Substitutions in a minibinder against YjbR

The target was the YjbR protein from Actinomycetes, or possibly one domain of it. Its site spanned strands, loops and helices, with a mixture of aromatic residues, small side chains and arginines.

Target sequence: MTGESDDSDVVDPRIVARIRAICTGFPEVVEQRAWVGDRWRIRAATFAHVLLVSHGAPASYARAIGSDDIAVPVLTFSSAPPEIDALERIGLPFFRPRWSASVLGMVLPDPAAIDWDEVVELLTESYCLRAPCRLAALVDRPGD

Starting binder, 80 residues: SEEEARAARRRIYEEILRKKRELVELMRSSGLDTEVYDDEVGEIMELADYALYVKGDEEGLRMLLDDIDSLRPRLEEDAQ

All structures and binding effects described here were computed, and none was measured. Each variant was made from the best design so far, called the reference, and compared with it.

The first variant, Val36Gln, altered a valine in the binder's second helix that lay against target Ala45 and Arg130. Predicted binding was preserved, and the starting design remained the reference. Glutamine kept only the Arg130 contact, and binder Glu40 lost its hydrogen bonds to target Thr46, apparently at little net cost.

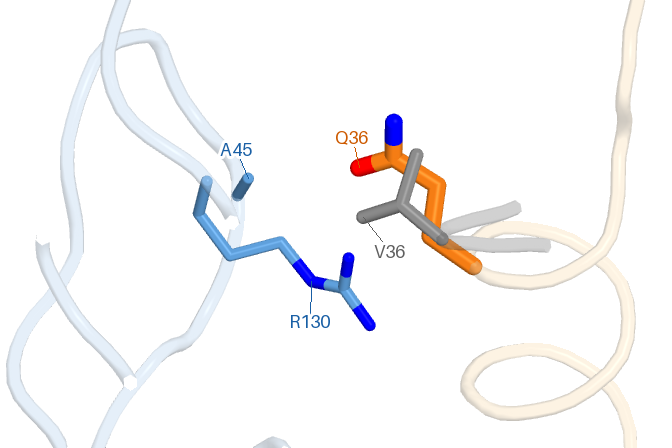
Val36Gln beside target Ala45 and Arg130, with the old side chain gray, the new one orange and target residues blue. Only one of the repeated predictions is pictured each time, with dashes for its possible hydrogen bonds; the text goes by what most predictions agree on, which may be fewer bonds.

In Glu35Leu/Asp39Asn/Ser70Glu, the old Glu35 had touched target Ala101 and Ser102, Asp39 had hydrogen-bonded to that loop and paired with target Arg130, and Ser70, in the third helix, had grazed target Arg41. Predicted affinity went up, and this became the reference. Leu35 and Asn39 both still met Ser102, while the Arg130 salt bridge disappeared and Glu70 formed one with Arg41. The new charge pair may have helped, though no substitution was tested alone.

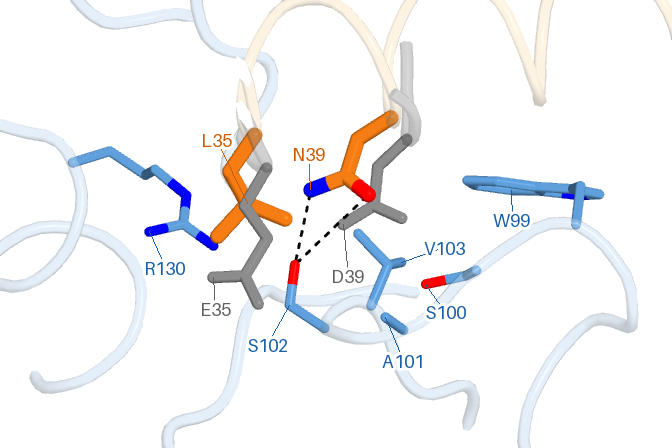
Asp39Asn and Glu35Leu near target residues Trp99 to Val103 and Arg130.

Leu47Met/Asp57Lys/Leu64Asp changed three residues around target Trp35: both leucines had rested on it, and Asp57, in a binder loop, had hydrogen-bonded to it. The binder ended up far worse in predicted binding and could not be reliably placed. Losing the hydrogen bond and bringing charge into a nonpolar contact were both plausible causes.

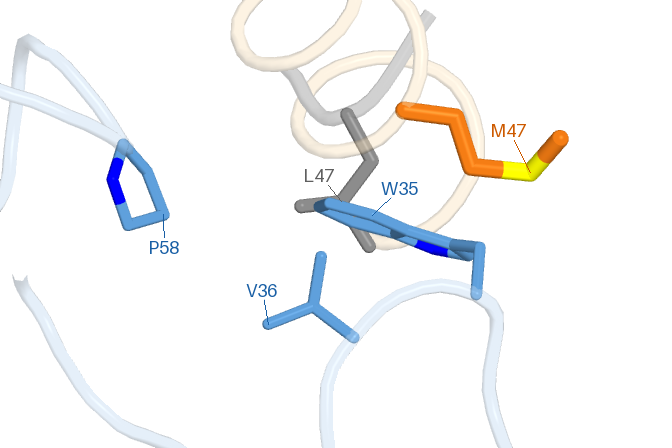
Leu47Met with target Trp35, Val36 and Pro58.

Leu64Gln changed only the third-helix leucine lying against target Trp35. Modelled binding was diminished. Glutamine scarcely reached the ring, suggesting that the indole was better served by a hydrophobic neighbor.

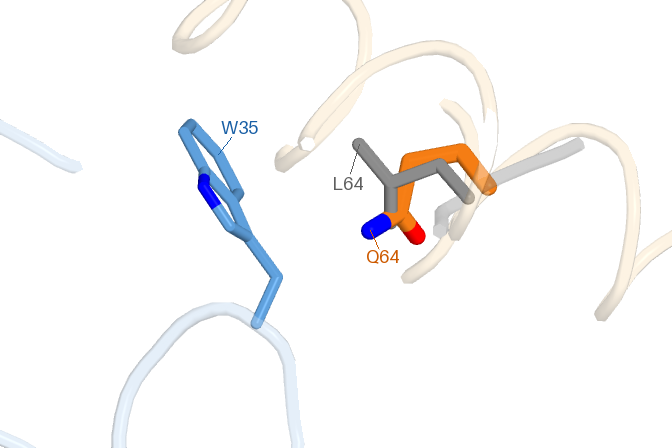
Leu64Gln beside target Trp35.

Arg74Phe replaced a third-helix arginine that touched target Ala44. Predicted affinity rose, and the substitution was carried forward. Phenylalanine lay against both Arg43 and Ala44 of the target, binder Glu77 and Asp78 formed salt bridges with Arg43, and binder Glu70 gained a hydrogen bond to target Gln32. Exchanging a positive charge for a flat ring probably let the target arginine settle beside the binder's acids.

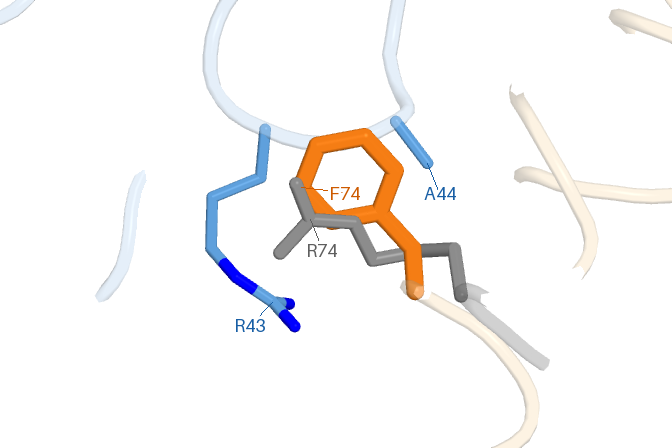
Arg74Phe with target Arg43 and Ala44.

Asn39Val/Glu43Asp/Glu77Asp altered residues that had bonded, respectively, to target Ser102, to His49 and Tyr61, and to Arg43. The binder came out far worse in the prediction, with no dependable binding geometry. Valine has no hydrogen-bonding side chain and aspartate is shorter than glutamate, so several polar links may have failed together.

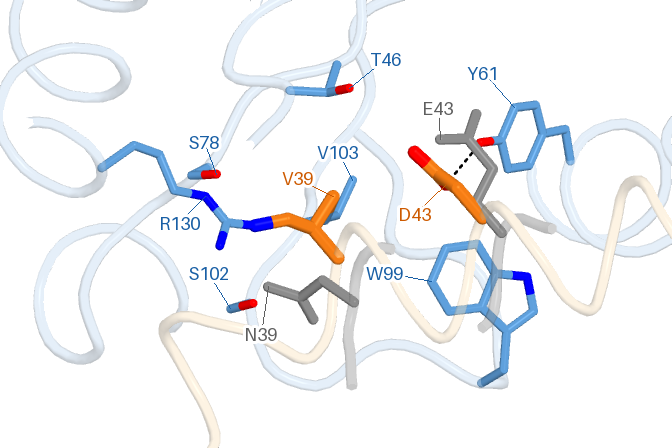
Asn39Val and Glu43Asp near target Tyr61, Trp99, Ser102 and Val103.

In Lys55Met/Asp57Phe/Glu77Lys, the first two positions had contacted target Trp35, and the third had paired with target Arg43. Computed binding was greatly diminished, and the arrangement of the complex was uncertain. Loss of the Asp57 hydrogen bond, or repulsion between the new lysine and Arg43, could have contributed.

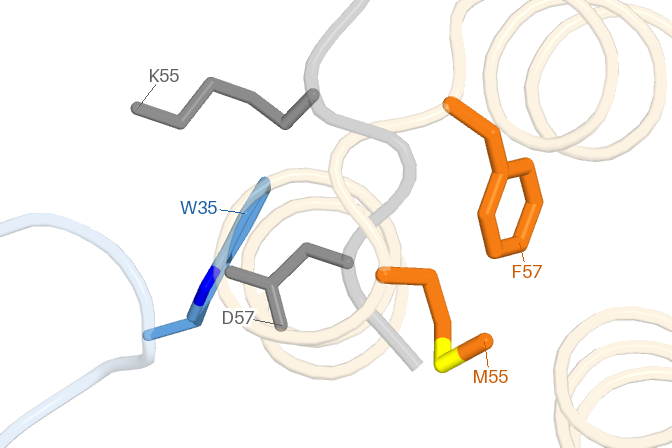
Lys55Met and Asp57Phe near target Trp35, overlaid on the reference pose.

Tyr53Arg changed a second-helix residue with no lasting target contact. Predicted affinity stayed about the same, and the reference was kept. Arginine found no steady partner either, as expected for a position outside the interface.

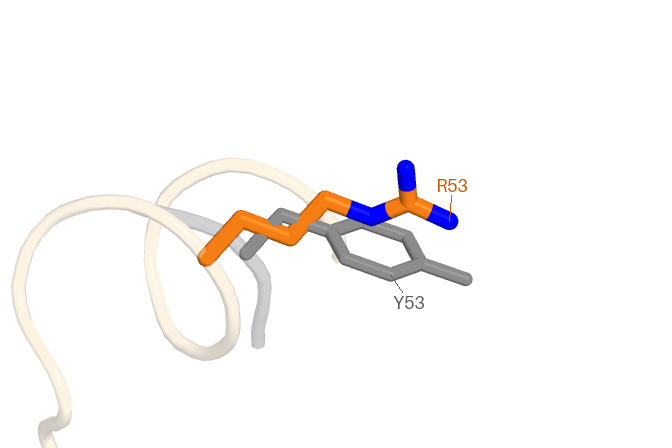
Tyr53Arg, with no target residue near enough to draw.

Glu40Ala/Glu43Leu/Glu70His removed three acids. Glu40 had bonded to target Arg41 and Thr46, Glu43 to target His49 and Tyr61, and Glu70 to target Gln32 and Arg41. The binder was predicted to bind about as well as before, and the variant was not adopted. Ala40 lost contact, but Leu43 nestled against target Pro58, Tyr61 and Trp99, and His70 hydrogen-bonded to Arg41. Nonpolar packing may have offset the missing polar bonds.

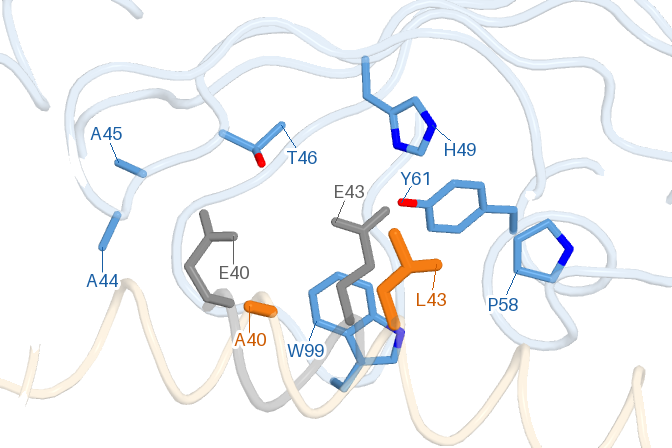
Glu43Leu and Glu40Ala near target Thr46, His49, Pro58, Tyr61 and Trp99.

Glu70Gln/Phe74Tyr/Asp78Asn altered the acids paired with target Arg41 and Arg43, along with the ring on target Arg43 and Ala44. Modelled binding was sharply reduced. Gln70 hydrogen-bonded to Arg41 and Tyr74 to the Arg43 backbone, while Asn78 had no steady contact. Neutral hydrogen bonds seemed a poor replacement for the salt bridges, although the tyrosine could have shared the blame.

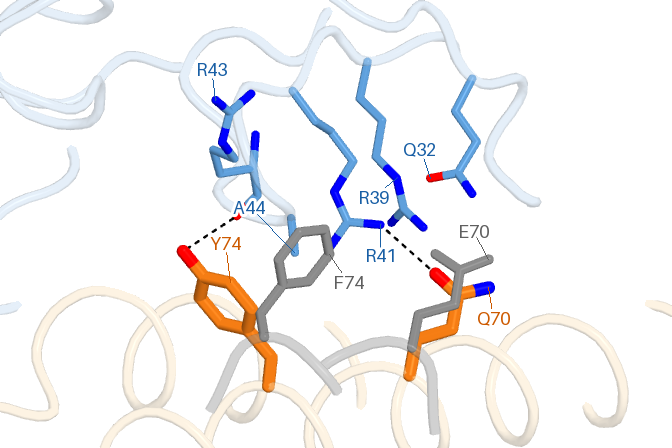
Phe74Tyr and Glu70Gln with target Gln32, Arg41, Arg43 and Ala44.

Asp57Ala trimmed the loop residue that touched and hydrogen-bonded to target Trp35. Predicted affinity fell steeply, and no trustworthy pose emerged. This single substitution showed that the prediction depended on the aspartate, probably as an acceptor for the indole NH and perhaps also as a support for the loop.

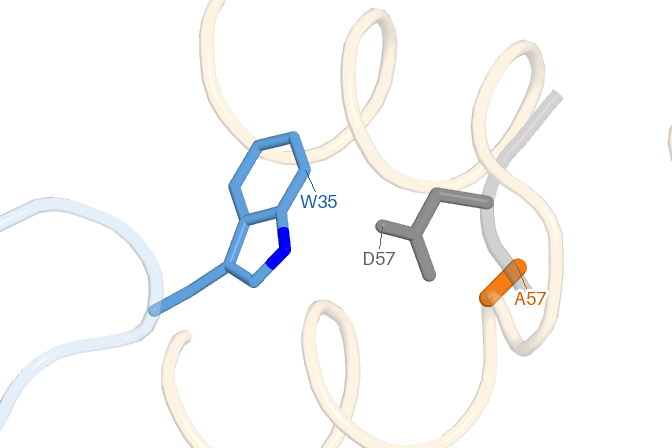
Asp57Ala beside target Trp35, overlaid on the reference pose.

Glu46Lys reversed the charge of a second-helix residue that had touched target Pro58 and Trp99 and hydrogen-bonded to the backbone of target Ala59 and Ser60, as well as the serine side chain. The binder ended up with far weaker predicted binding and no clear placement. Backbone NH groups at the start of a helix suit a carboxylate, and lysine presumably could not fill that role.

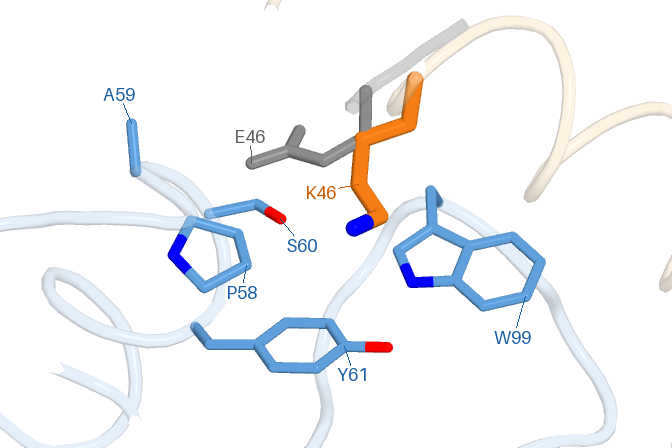
Glu46Lys with target Pro58 to Tyr61 and Trp99.

Leu47Glu replaced a second-helix leucine lying against target Trp35 and Pro58. Computed binding was diminished. Glutamate kept Trp35 but lost Pro58, and the salt bridge from binder Glu40 to target Arg41 also went. A charge was probably costly in this largely nonpolar patch.

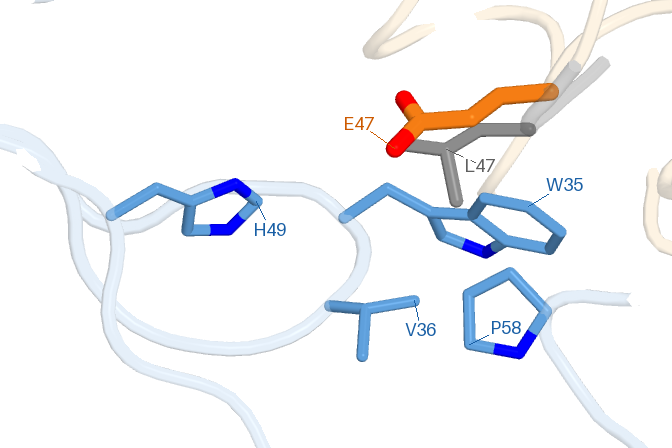
Leu47Glu among target Trp35, Val36, His49 and Pro58.

In Leu35Thr/Ala51Leu/Asp57Met, the old Leu35 had touched target Ser102, and the other two target Trp35. Predicted affinity went far down, leaving no reliable complex to inspect. Given the Asp57Ala result, removing the aspartate might have been enough.

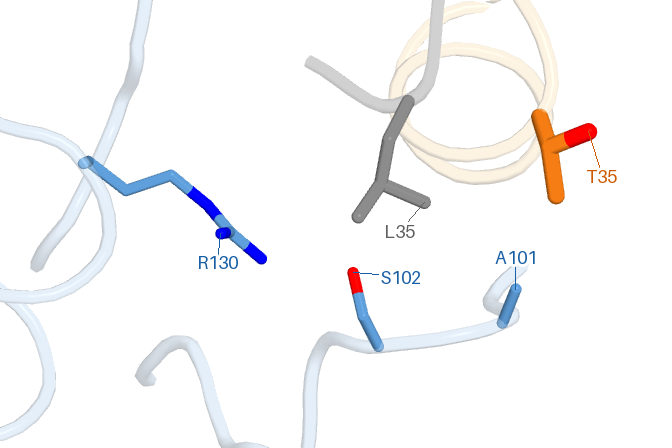
Leu35Thr near target Ala101, Ser102 and Arg130, overlaid on the reference pose.

Glu43Asp/Glu46Leu/Phe74Tyr changed the acid bonded to target His49 and Tyr61, the acid at target Ala59 and Ser60, and the ring on target Arg43 and Ala44. The binder was expected to bind far worse. Asp43 switched to target Arg98, Leu46 touched target Pro58 and Tyr61 without hydrogen bonds, and Tyr74 kept the ring's contacts. Losing both glutamates' hydrogen bonds was a likely cause.

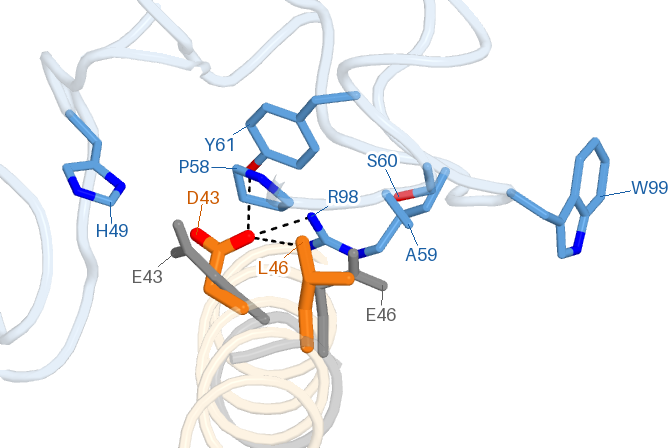
Glu46Leu and Glu43Asp near target His49, Pro58 to Tyr61 and Arg98.

Ala51Leu enlarged a second-helix alanine that sat against target Trp35. Modelled binding was severely diminished, and the binder found no convincing position. Leucine was probably too bulky for the space beside the indole.

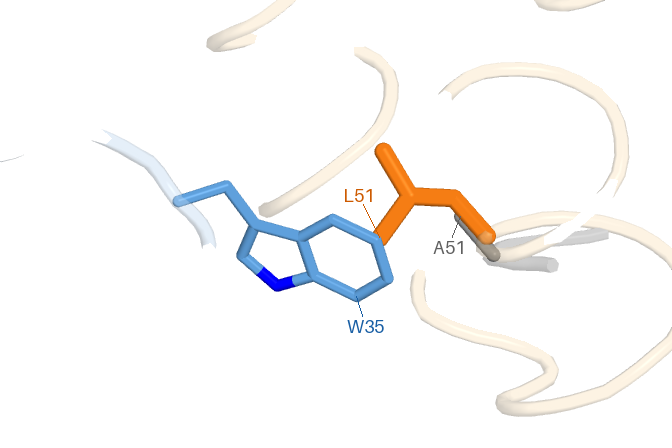
Ala51Leu beside target Trp35, overlaid on the reference pose.

Leu35Tyr/Asp67Glu/Phe74Val altered residues that had met, respectively, target Ser102, Arg39, and Arg43 with Ala44. Predicted affinity went down. Tyr35 added contact with target Ala101, and Glu67 kept its salt bridge while reaching target Ala34 and the Trp35 backbone. However, Val74 missed Arg43 and binder Asn39 lost its hydrogen bond to Ser102, which may have outweighed the gains.

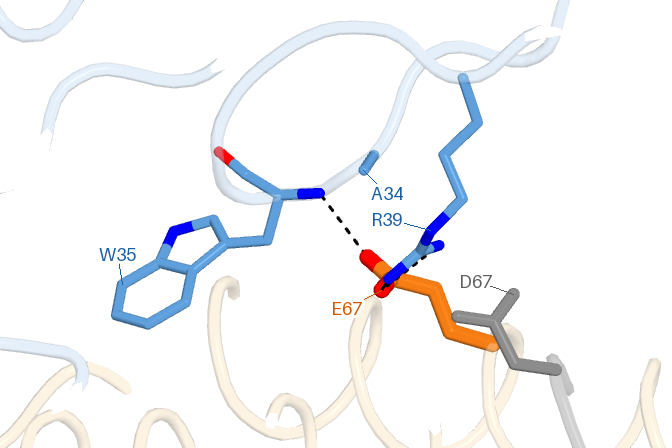
Asp67Glu with target Ala34, Trp35 and Arg39.

In Leu35Glu/Leu47Phe/Val54Ser, the old Leu35 had touched target Ser102, Leu47 had touched target Trp35 and Pro58, and Val54 had no steady partner. The binder ended up better in predicted binding and became the reference. Phe47 kept the leucine's contacts and extended to target Val36, His49, Leu51 and Tyr61. The restored Glu35 hydrogen-bonded to Ser102 and paired with target Arg130, while Ser54 stayed out of contact. Fuller packing and the added salt bridge probably helped, but their shares could not be separated.

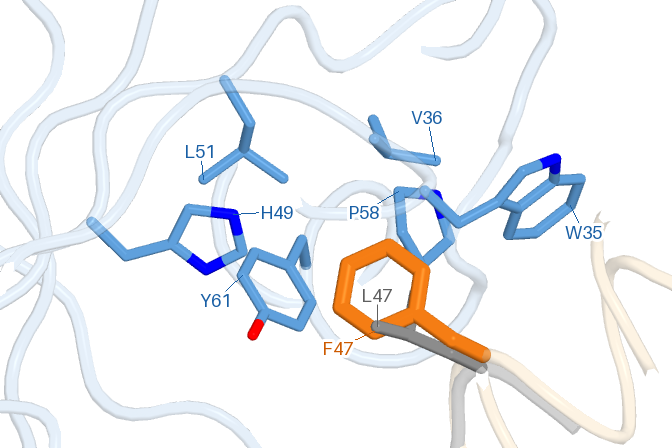
Leu47Phe among target Trp35, Val36, His49, Leu51, Pro58 and Tyr61.

Glu43Asp/Glu46Gly/Ala51Val changed the glutamates bonded to target His49 and Tyr61 and to target Ala59 and Ser60, plus the alanine on target Trp35. Computed binding was greatly reduced. Asp43 kept Tyr61 and paired with target Arg98, Val51 still touched Trp35, and Gly46 made no steady contact. The result fitted a need for Glu46, though glycine might also have loosened the helix.

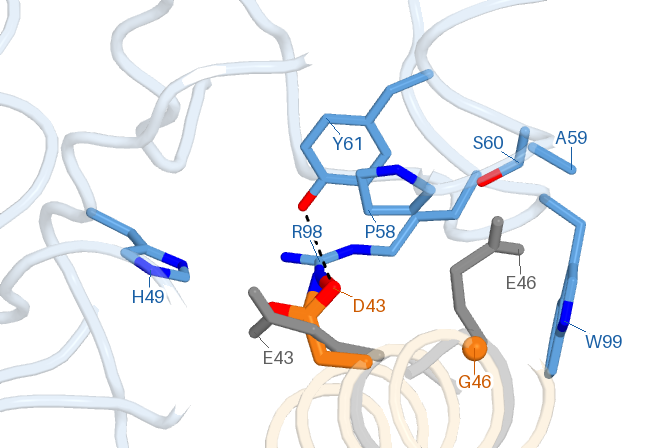
Glu46Gly and Glu43Asp near target His49, Pro58 to Tyr61, Arg98 and Trp99.

The best design overall came from the Leu35Glu/Leu47Phe/Val54Ser variant. With position 35 back to glutamate, it differed from the start by Asp39Asn/Leu47Phe/Val54Ser/Ser70Glu/Arg74Phe. Its predicted binding was far better than the starting design's, and its interface was modelled with confidence.

Final sequence: SEEEARAARRRIYEEILRKKRELVELMRSSGLDTEVYDNEVGEIMEFADYALYSKGDEEGLRMLLDDIDELRPFLEEDAQ

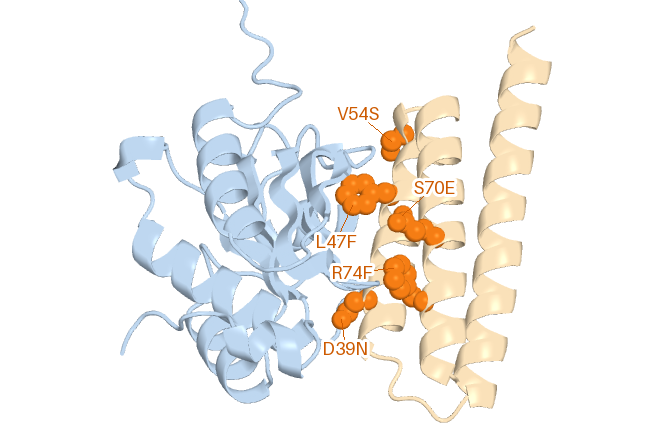
The final complex, with the target pale blue, the binder pale orange and side chains that differ from the start as orange spheres.

Taken together, the predictions favored a close-fitting enclosure for target Trp35, with binder Asp57 supplying a hydrogen bond, a small alanine at 51 and a hydrophobic leucine at 64. Binder position 47 suited a nonpolar side chain, with phenylalanine reaching the most of the surrounding patch. Glu46 appeared to be another anchor, at target Ala59 and Ser60, since every variant that replaced it fared far worse.

Around these, the predictions favored acids facing the target's arginines, at binder positions 35, 67, 70, 77 and 78, together with phenylalanine at 74, although those acids were changed only in combinations. Position 53 tolerated arginine, position 36 tolerated glutamine, and the acids at 40, 43 and 70 could be exchanged together when leucine occupied 43. The changes to avoid were removal of Asp57 or Glu46, bulk at 51, an acid at 47 and a polar residue at 64. Aspartate at 43 and tyrosine at 74 were also suspect, having appeared only in combinations predicted to bind far worse.